# Mutating a nanobody against Cas2

The target is the CRISPR-associated endonuclease Cas2 from a Candidatus Aenigmatarchaeota archaeon.

Target sequence: MYLIIFQLGSDSSAMKLKINRKLNKIGARMIQKSVWTHESAQKLIEIASFIRARGGKAMVLEANVVYE

Starting nanobody, numbered sequentially along the chain: QVQLVESGGGLVQPGGSLRLSCAASGFTLNNYDLYWVRQAPGKGPEWLSHMAPGTDDTKYTDSVKGRFTISRDNAKNTLYLQMNSLKPDDTAVYYCVAEAPDDWDEEYWGQGTQVTVSS

Here is the predicted structure of the unmutated complex.
Amino acid sequence: MYLIIFQLGSDSSAMKLKINRKLNKIGARMIQKSVWTHESAQKLIEIASFIRARGGKAMVLEANVVYE
Amino acid sequence: QVQLVESGGGLVQPGGSLRLSCAASGFTLNNYDLYWVRQAPGKGPEWLSHMAPGTDDTKYTDSVKGRFTISRDNAKNTLYLQMNSLKPDDTAVYYCVAEAPDDWDEEYWGQGTQVTVSS
Repeated sequence: MYLIIFQLGSDSSAMKLKINRKLNKIGARMIQKSVWTHESAQKLIEIASFIRARGGKAMVLEANVVYE
Repeated sequence: QVQLVESGGGLVQPGGSLRLSCAASGFTLNNYDLYWVRQAPGKGPEWLSHMAPGTDDTKYTDSVKGRFTISRDNAKNTLYLQMNSLKPDDTAVYYCVAEAPDDWDEEYWGQGTQVTVSS
């Protein structure tokens, strides 16, 4: 299972909505604000690259749940 | 009527340079968010760079920052990507993308141009 974690710049309201739309389109699930999970690393990496190309910060992590 | 056409791809040696062009017809590039996106064999699309509408504000993802330069010529309605210090990992099909800032469903893609970096 993979996570995307991102941080947007100062003019981020419209950009946040756009990124949420992109994440929903691929079937990602939100864990918290700016933290989403998906089974495909490649789909999350594309969105991370979009965020970075717009001047934001993003990373994609491989994660295993240890405690719920 | 709305069309983006990429050109300038080809075979180049590592360390070489290419300039990609993206000619637009049917709309004015300066009114759109503009991007270069590449897709390597067996991989998903990677968004590389952005140019904001109406300004010269540009951003780059880390993998190309300092090597690639996005630019727009409004008189020719053409977007460019200058690629320097090319590496084998830059081998991909390169697409220009135009996105309407007021209508996020309005997104236009070119057909792509192949860049191959091989020794």

The structures and binding effects described here, however plausible, are computed predictions rather than measurements.

## Design 1: His50 to Ile

As a result of mutating His50 to Ile, much of the predicted affinity is lost. In the starting nanobody, our current lead, this CDR2 histidine rests against target Arg54. The mutant cannot be placed reliably, which suggests that a flat, polar ring suits the arginine better than a branched hydrocarbon.

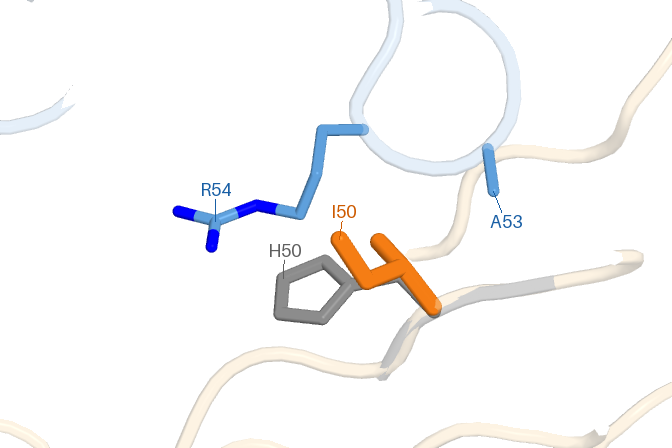
His50 to Ile overlaid on the earlier pose, with the old side chain gray, the new one orange, and target Ala53 and Arg54 blue. Here and below, any dashes link polar atoms that lie close in one sampled model; the text counts only contacts that most of the models share.

## Design 2: Glu99 to Val, Glu107 to Ser

With Glu99 to Val and Glu107 to Ser in CDR3, the nanobody is expected to bind far worse. Glu99 forms a salt bridge with target Lys18, while Glu107 grazes target Lys22. Removing two acids beside these lysines may explain why no dependable complex emerges.

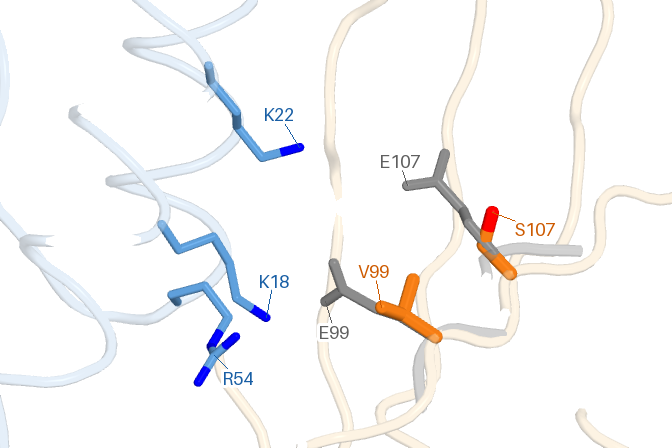
Glu99 to Val and Glu107 to Ser on the earlier pose, near target Lys18, Lys22 and Arg54.

## Design 3: Trp104 to Leu

Predicted binding after Trp104 to Leu: improved, tentatively. The CDR3 tryptophan lies against target Ala14, Leu17 and Lys18, whereas leucine makes no lasting contact. However, Glu99 gains a salt bridge to target Lys22, and Asp103 a backbone hydrogen bond to target Arg21, perhaps because a smaller residue lets the loop resettle. This becomes the current lead.

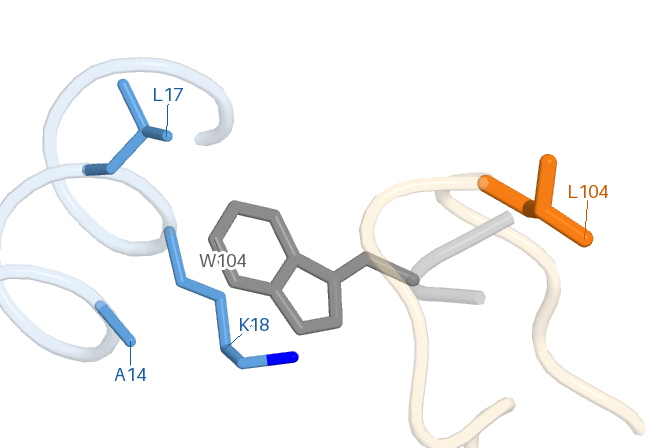
Trp104 to Leu beside target Ala14, Leu17 and Lys18.

## Design 4: Asn31 to Ser, Ala52 to Gly, Glu99 to Met

As a result of Asn31 to Ser, Ala52 to Gly and Glu99 to Met, computed affinity falls sharply. Asn31 in CDR1 and Ala52 in CDR2 have no stable target partner, but Glu99 pairs with target Lys18 and Lys22, as neutral methionine cannot. The mutant's placement is uncertain, and this design alone cannot assign the blame.

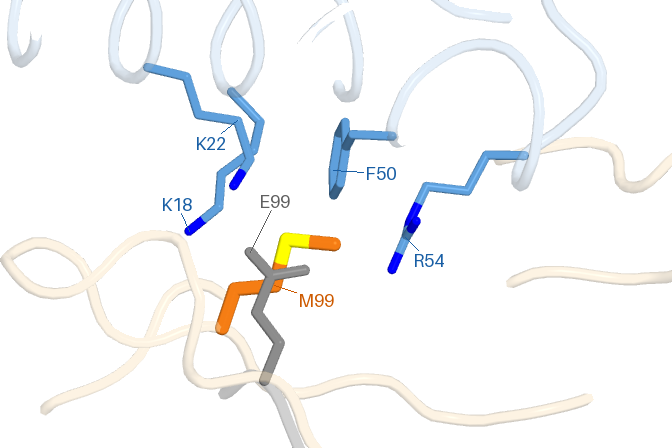
Glu99 to Met near target Lys18, Lys22, Phe50 and Arg54.

## Design 5: Glu99 to Met

With only Glu99 to Met in place, the nanobody is again predicted to bind far worse. No reliable binding mode appears, so this mutation is enough to harm the current lead, probably by giving up the lysine salt bridges without compensation.

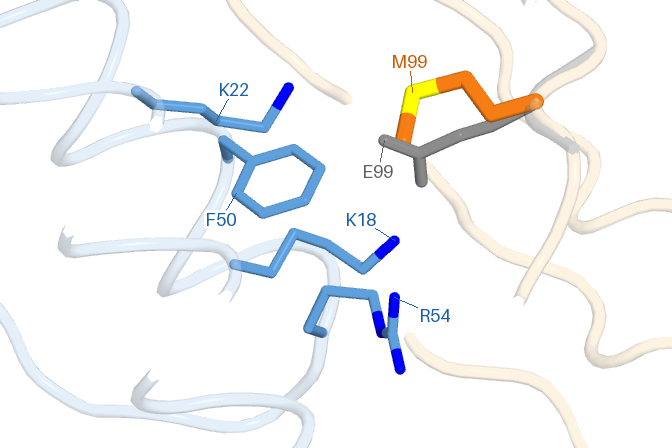
Glu99 to Met on the earlier pose, near target Lys18, Lys22 and Phe50.

## Design 6: Asp33 to Thr, Tyr35 to Trp, Glu107 to Arg

Modelled binding after Asp33 to Thr, Tyr35 to Trp and Glu107 to Arg: greatly reduced. In the current lead's CDR1, Asp33 brushes target Arg54, while Tyr35 hydrogen-bonds to it and touches target Phe50. Glu107 pairs with target Lys22. The new contacts are unresolved, but crowding by tryptophan and repulsion by arginine are both possible.

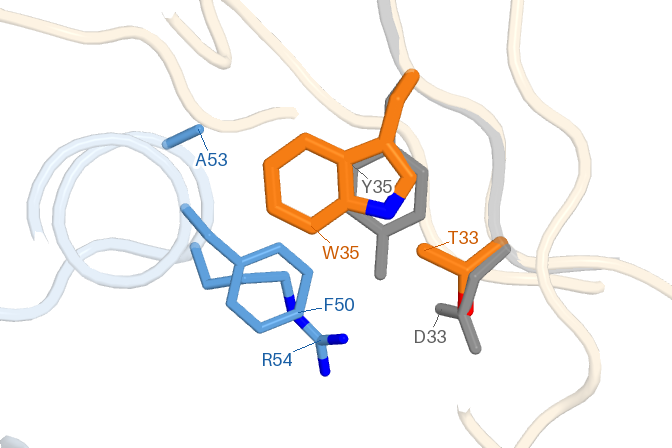
Tyr35 to Trp and Asp33 to Thr on the earlier pose, near target Phe50, Ala53 and Arg54.

## Design 7: Glu99 to Asp, Ala100 to Asp, Glu107 to Gln

Together, Glu99 to Asp, Ala100 to Asp and Glu107 to Gln cost much of the predicted affinity. Both glutamates form salt bridges with target lysines, and Ala100 just reaches target Lys18. The mutant keeps the same net charge yet finds no convincing fit, hinting that the reach and position of charges matter.

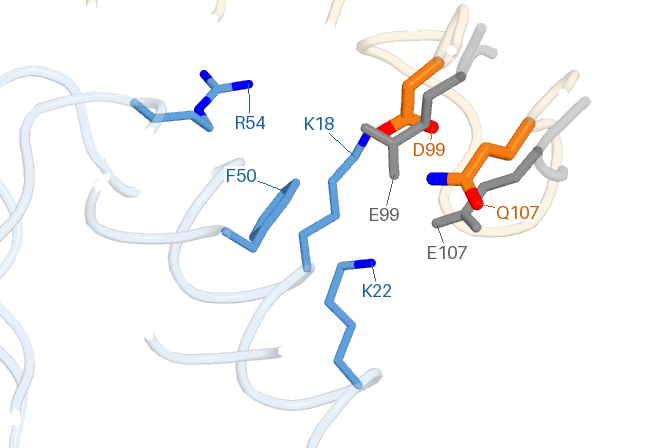
Glu99 to Asp and Glu107 to Gln near target Lys18 and Lys22.

## Design 8: Tyr35 to Leu

With Tyr35 to Leu in place, the nanobody is expected to bind much worse. Leucine still touches target Arg54, but loses the hydrogen bond to it and the contact with target Phe50. Hydrogen bonds from framework Trp47 to target Glu46 and from Asp103 to target Arg21 also vanish. New packing by the nanobody's Glu99 and Leu104 apparently cannot compensate.

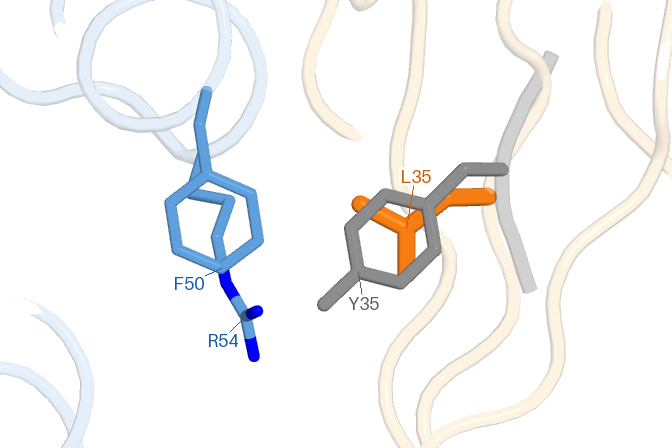
Tyr35 to Leu beside target Phe50 and Arg54.

## Design 9: Tyr35 to Arg

Predicted binding after Tyr35 to Arg: steeply reduced. No trustworthy complex results, perhaps because a positive charge now sits beside target Arg54. Both single replacements suggest that tyrosine's ring and hydroxyl suit target Phe50 and Arg54.

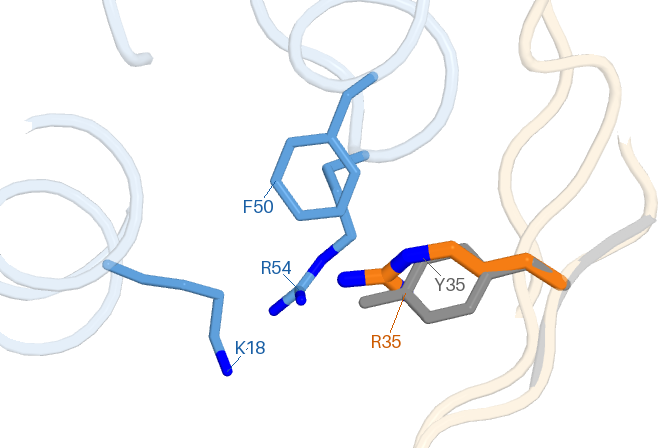
Tyr35 to Arg on the earlier pose, near target Lys18, Phe50 and Arg54.

## Design 10: Glu99 to Met, Asp103 to Ser

As a result of Glu99 to Met and Asp103 to Ser, computed affinity drops heavily. Glu99 pairs with target Lys18 and Lys22, and Asp103 has a backbone hydrogen bond to target Arg21. The mutant has no clear docking position, so serine does not rescue the methionine.

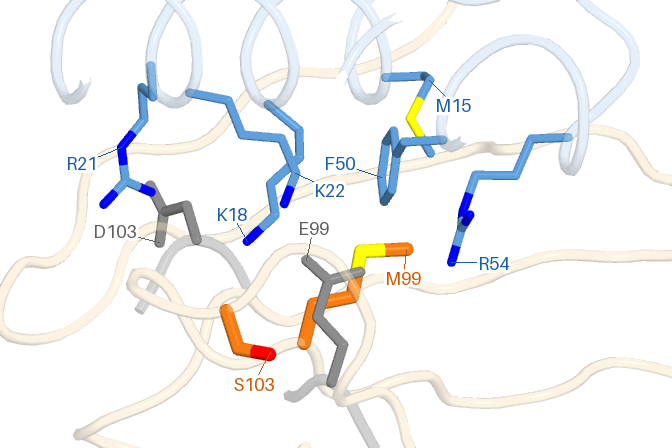
Glu99 to Met and Asp103 to Ser near target Lys18, Arg21 and Lys22.

## Design 11: Asn31 to Ser, Asp103 to Ser

With Asn31 to Ser and Asp103 to Ser, the nanobody is predicted to bind about the same. Position 31 stays out of steady contact, and Ser103 only skims target Lys18. The backbone bond to target Arg21 and Glu99's bridge to target Lys22 disappear, possibly offset by Leu104 settling against that arginine. Neither mutation is carried forward here.

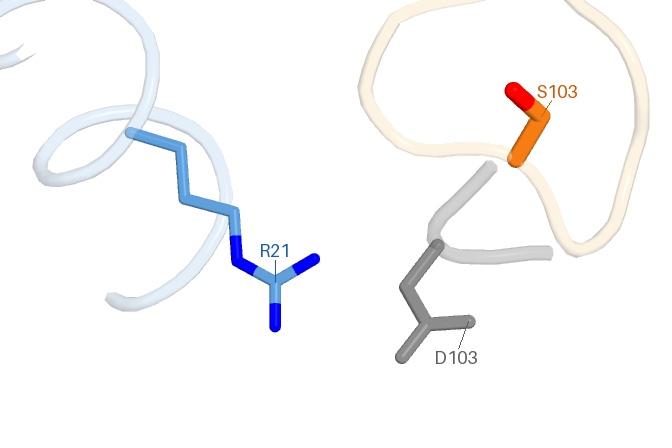
Asp103 to Ser beside target Arg21.

## Design 12: Glu99 to Met, Ala100 to Lys, Asp103 to Ser

Modelled binding after Glu99 to Met, Ala100 to Lys and Asp103 to Ser: improved, tentatively. Met99 trades salt bridges for hydrophobic contact with target Phe50. Lys100 and Ser103 make backbone hydrogen bonds to target Lys18, and Leu104 reaches target Leu17.

Only Ala100 to Lys separates this from design 10, so it makes the difference in this combination. Since its bond involves the backbone, it may act through loop shape. This becomes the current lead.

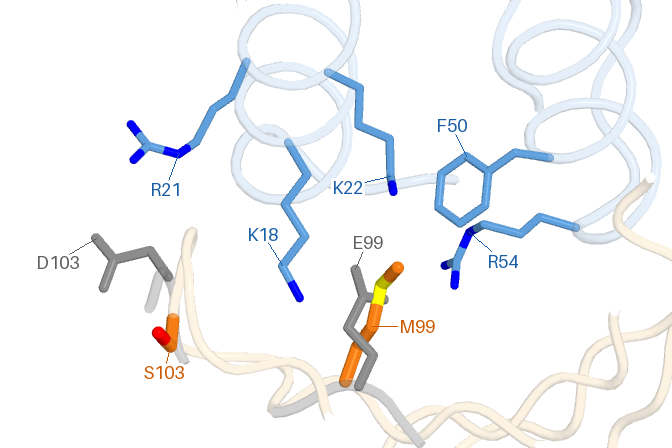
Glu99 to Met and Asp103 to Ser near target Lys18, Arg21 and Phe50.

## Design 13: Asp33 to Tyr, Lys59 to Tyr, Leu104 to Trp

As a result of Asp33 to Tyr, Lys59 to Tyr and Leu104 to Trp, much predicted affinity is lost. Asp33 now forms a salt bridge with target Arg54, CDR2's Lys59 lies along target Arg54 and Gly55, and Leu104 meets target Leu17, Lys18 and Arg21. The aromatic replacements leave the complex undefined, perhaps through bulk or the missing bridge.

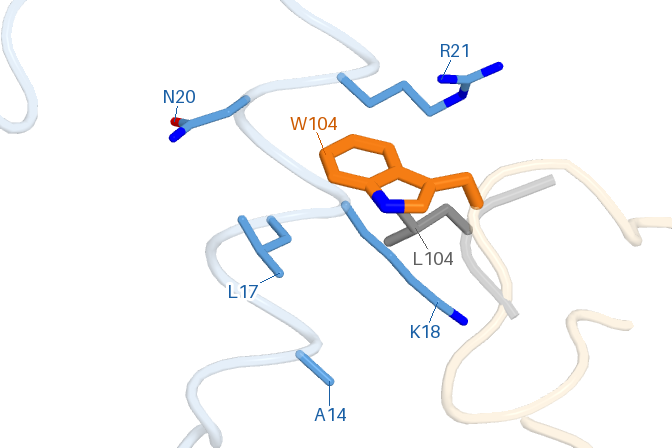
Leu104 to Trp on the earlier pose, near target Leu17, Lys18 and Arg21.

## Design 14: Asp105 to Asn

With Asp105 to Asn in CDR3, the nanobody is expected to bind far worse. Aspartate forms a salt bridge with target Arg21. Asparagine is similar in size but neutral, and yields no secure placement, which points to the charge as the important feature.

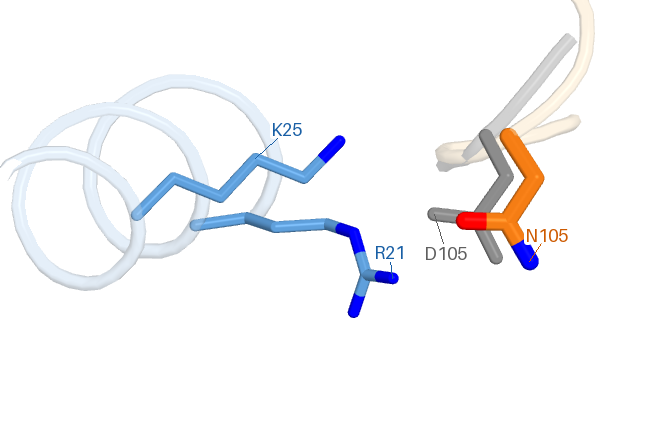
Asp105 to Asn on the earlier pose, near target Arg21 and Lys25.

## Design 15: Leu104 to Ile

Predicted binding after Leu104 to Ile: essentially unchanged. Both side chains touch target Leu17, Lys18 and Arg21, so this site seems to accept a medium-sized hydrocarbon with either branching. The current lead keeps leucine.

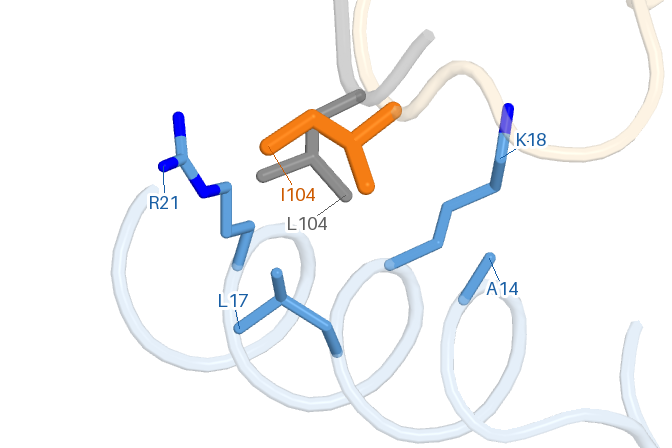
Leu104 to Ile beside target Leu17, Lys18 and Arg21.

## Design 16: Asp102 to Asn, Ser103 to Asp, Leu104 to Trp

Combining Asp102 to Asn, Ser103 to Asp and Leu104 to Trp brings a large loss of computed affinity. Asp102 has no persistent contact, Ser103 hydrogen-bonds to target Lys18, and Leu104 lies against the same helix. The mutant's binding mode is unclear. Tryptophan's bulk would fit designs 3 and 13 as a cause, but is not isolated here.

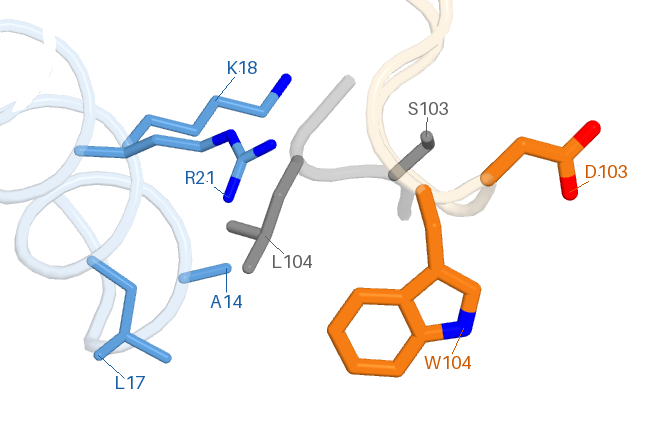
Leu104 to Trp and Ser103 to Asp on the earlier pose, near target Leu17, Lys18 and Arg21.

## Design 17: Pro101 to Phe, Ser103 to Asn

With Pro101 to Phe and Ser103 to Asn, the nanobody is predicted to bind much worse. Pro101 lightly touches target Ala14 and Lys18, and Ser103 has a backbone bond to that lysine. No firm arrangement emerges, possibly because the loop loses rigidity or gains too much bulk.

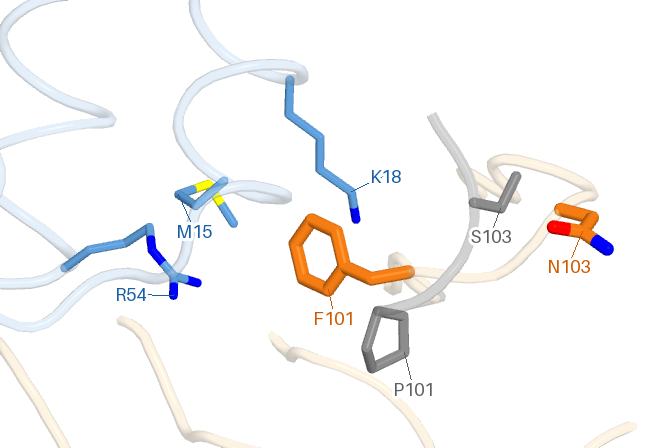
Pro101 to Phe and Ser103 to Asn on the earlier pose, near target Met15 and Lys18.

## Design 18: Asn31 to Ser, Ser103 to Pro

Modelled binding after Asn31 to Ser and Ser103 to Pro: improved, tentatively. Neither new residue holds a steady contact. Ser103's bond to target Lys18 is lost, as is Leu104's contact with target Leu17, but Met99 gains target Met15, and Pro101 settles against target Ala14 and Met15. Proline may stiffen CDR3 in a useful shape, though neither mutation is tested alone. Both are kept.

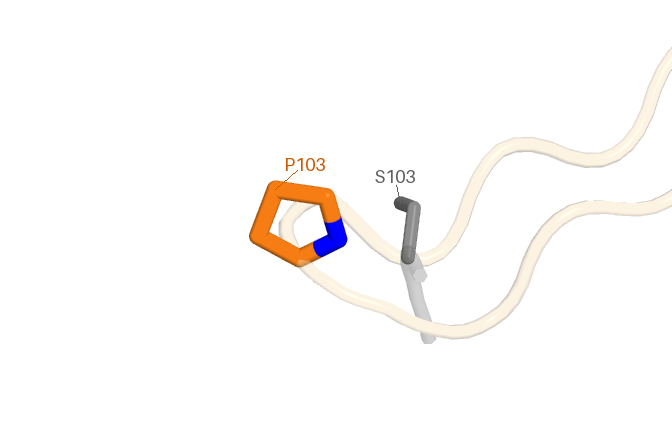
Ser103 to Pro, with no target residue near enough to draw.

## What this target wants from a binder

Design 18 is the best overall, with predicted binding far better than the start. It carries Asn31 to Ser, Glu99 to Met, Ala100 to Lys, Asp103 to Pro and Trp104 to Leu.

Final sequence: QVQLVESGGGLVQPGGSLRLSCAASGFTLNSYDLYWVRQAPGKGPEWLSHMAPGTDDTKYTDSVKGRFTISRDNAKNTLYLQMNSLKPDDTAVYYCVAMKPDPLDEEYWGQGTQVTVSS

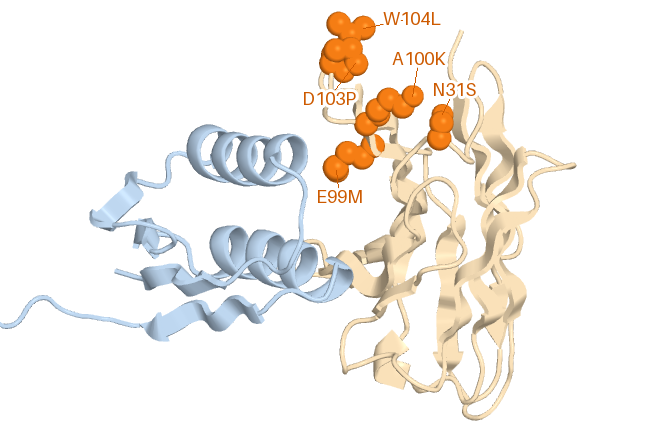
The final complex, with the target pale blue, the nanobody pale orange and the mutated side chains as orange spheres.

The predictions favor surrounding target Arg54 with an acid at nanobody position 33, hydrogen-bonding rings at Tyr35 and His50, and the long chain of Lys59. Framework Pro45 and Trp47, never varied, together cover target Glu46, Ser49 and Phe50.

In CDR3, they favor hydrophobic Met99 and Pro101 around target Met15 and Lys18, accompanied by Lys100, Pro103 and a medium-sized aliphatic residue at 104. Acids at 105 and 107 pair with target Lys18, and Asp105 also with target Arg21.

They argue against replacing Tyr35 or His50 with aliphatic residues, putting arginine at 35 or tryptophan at 104, neutralizing Asp105, and introducing Met99 without Lys100.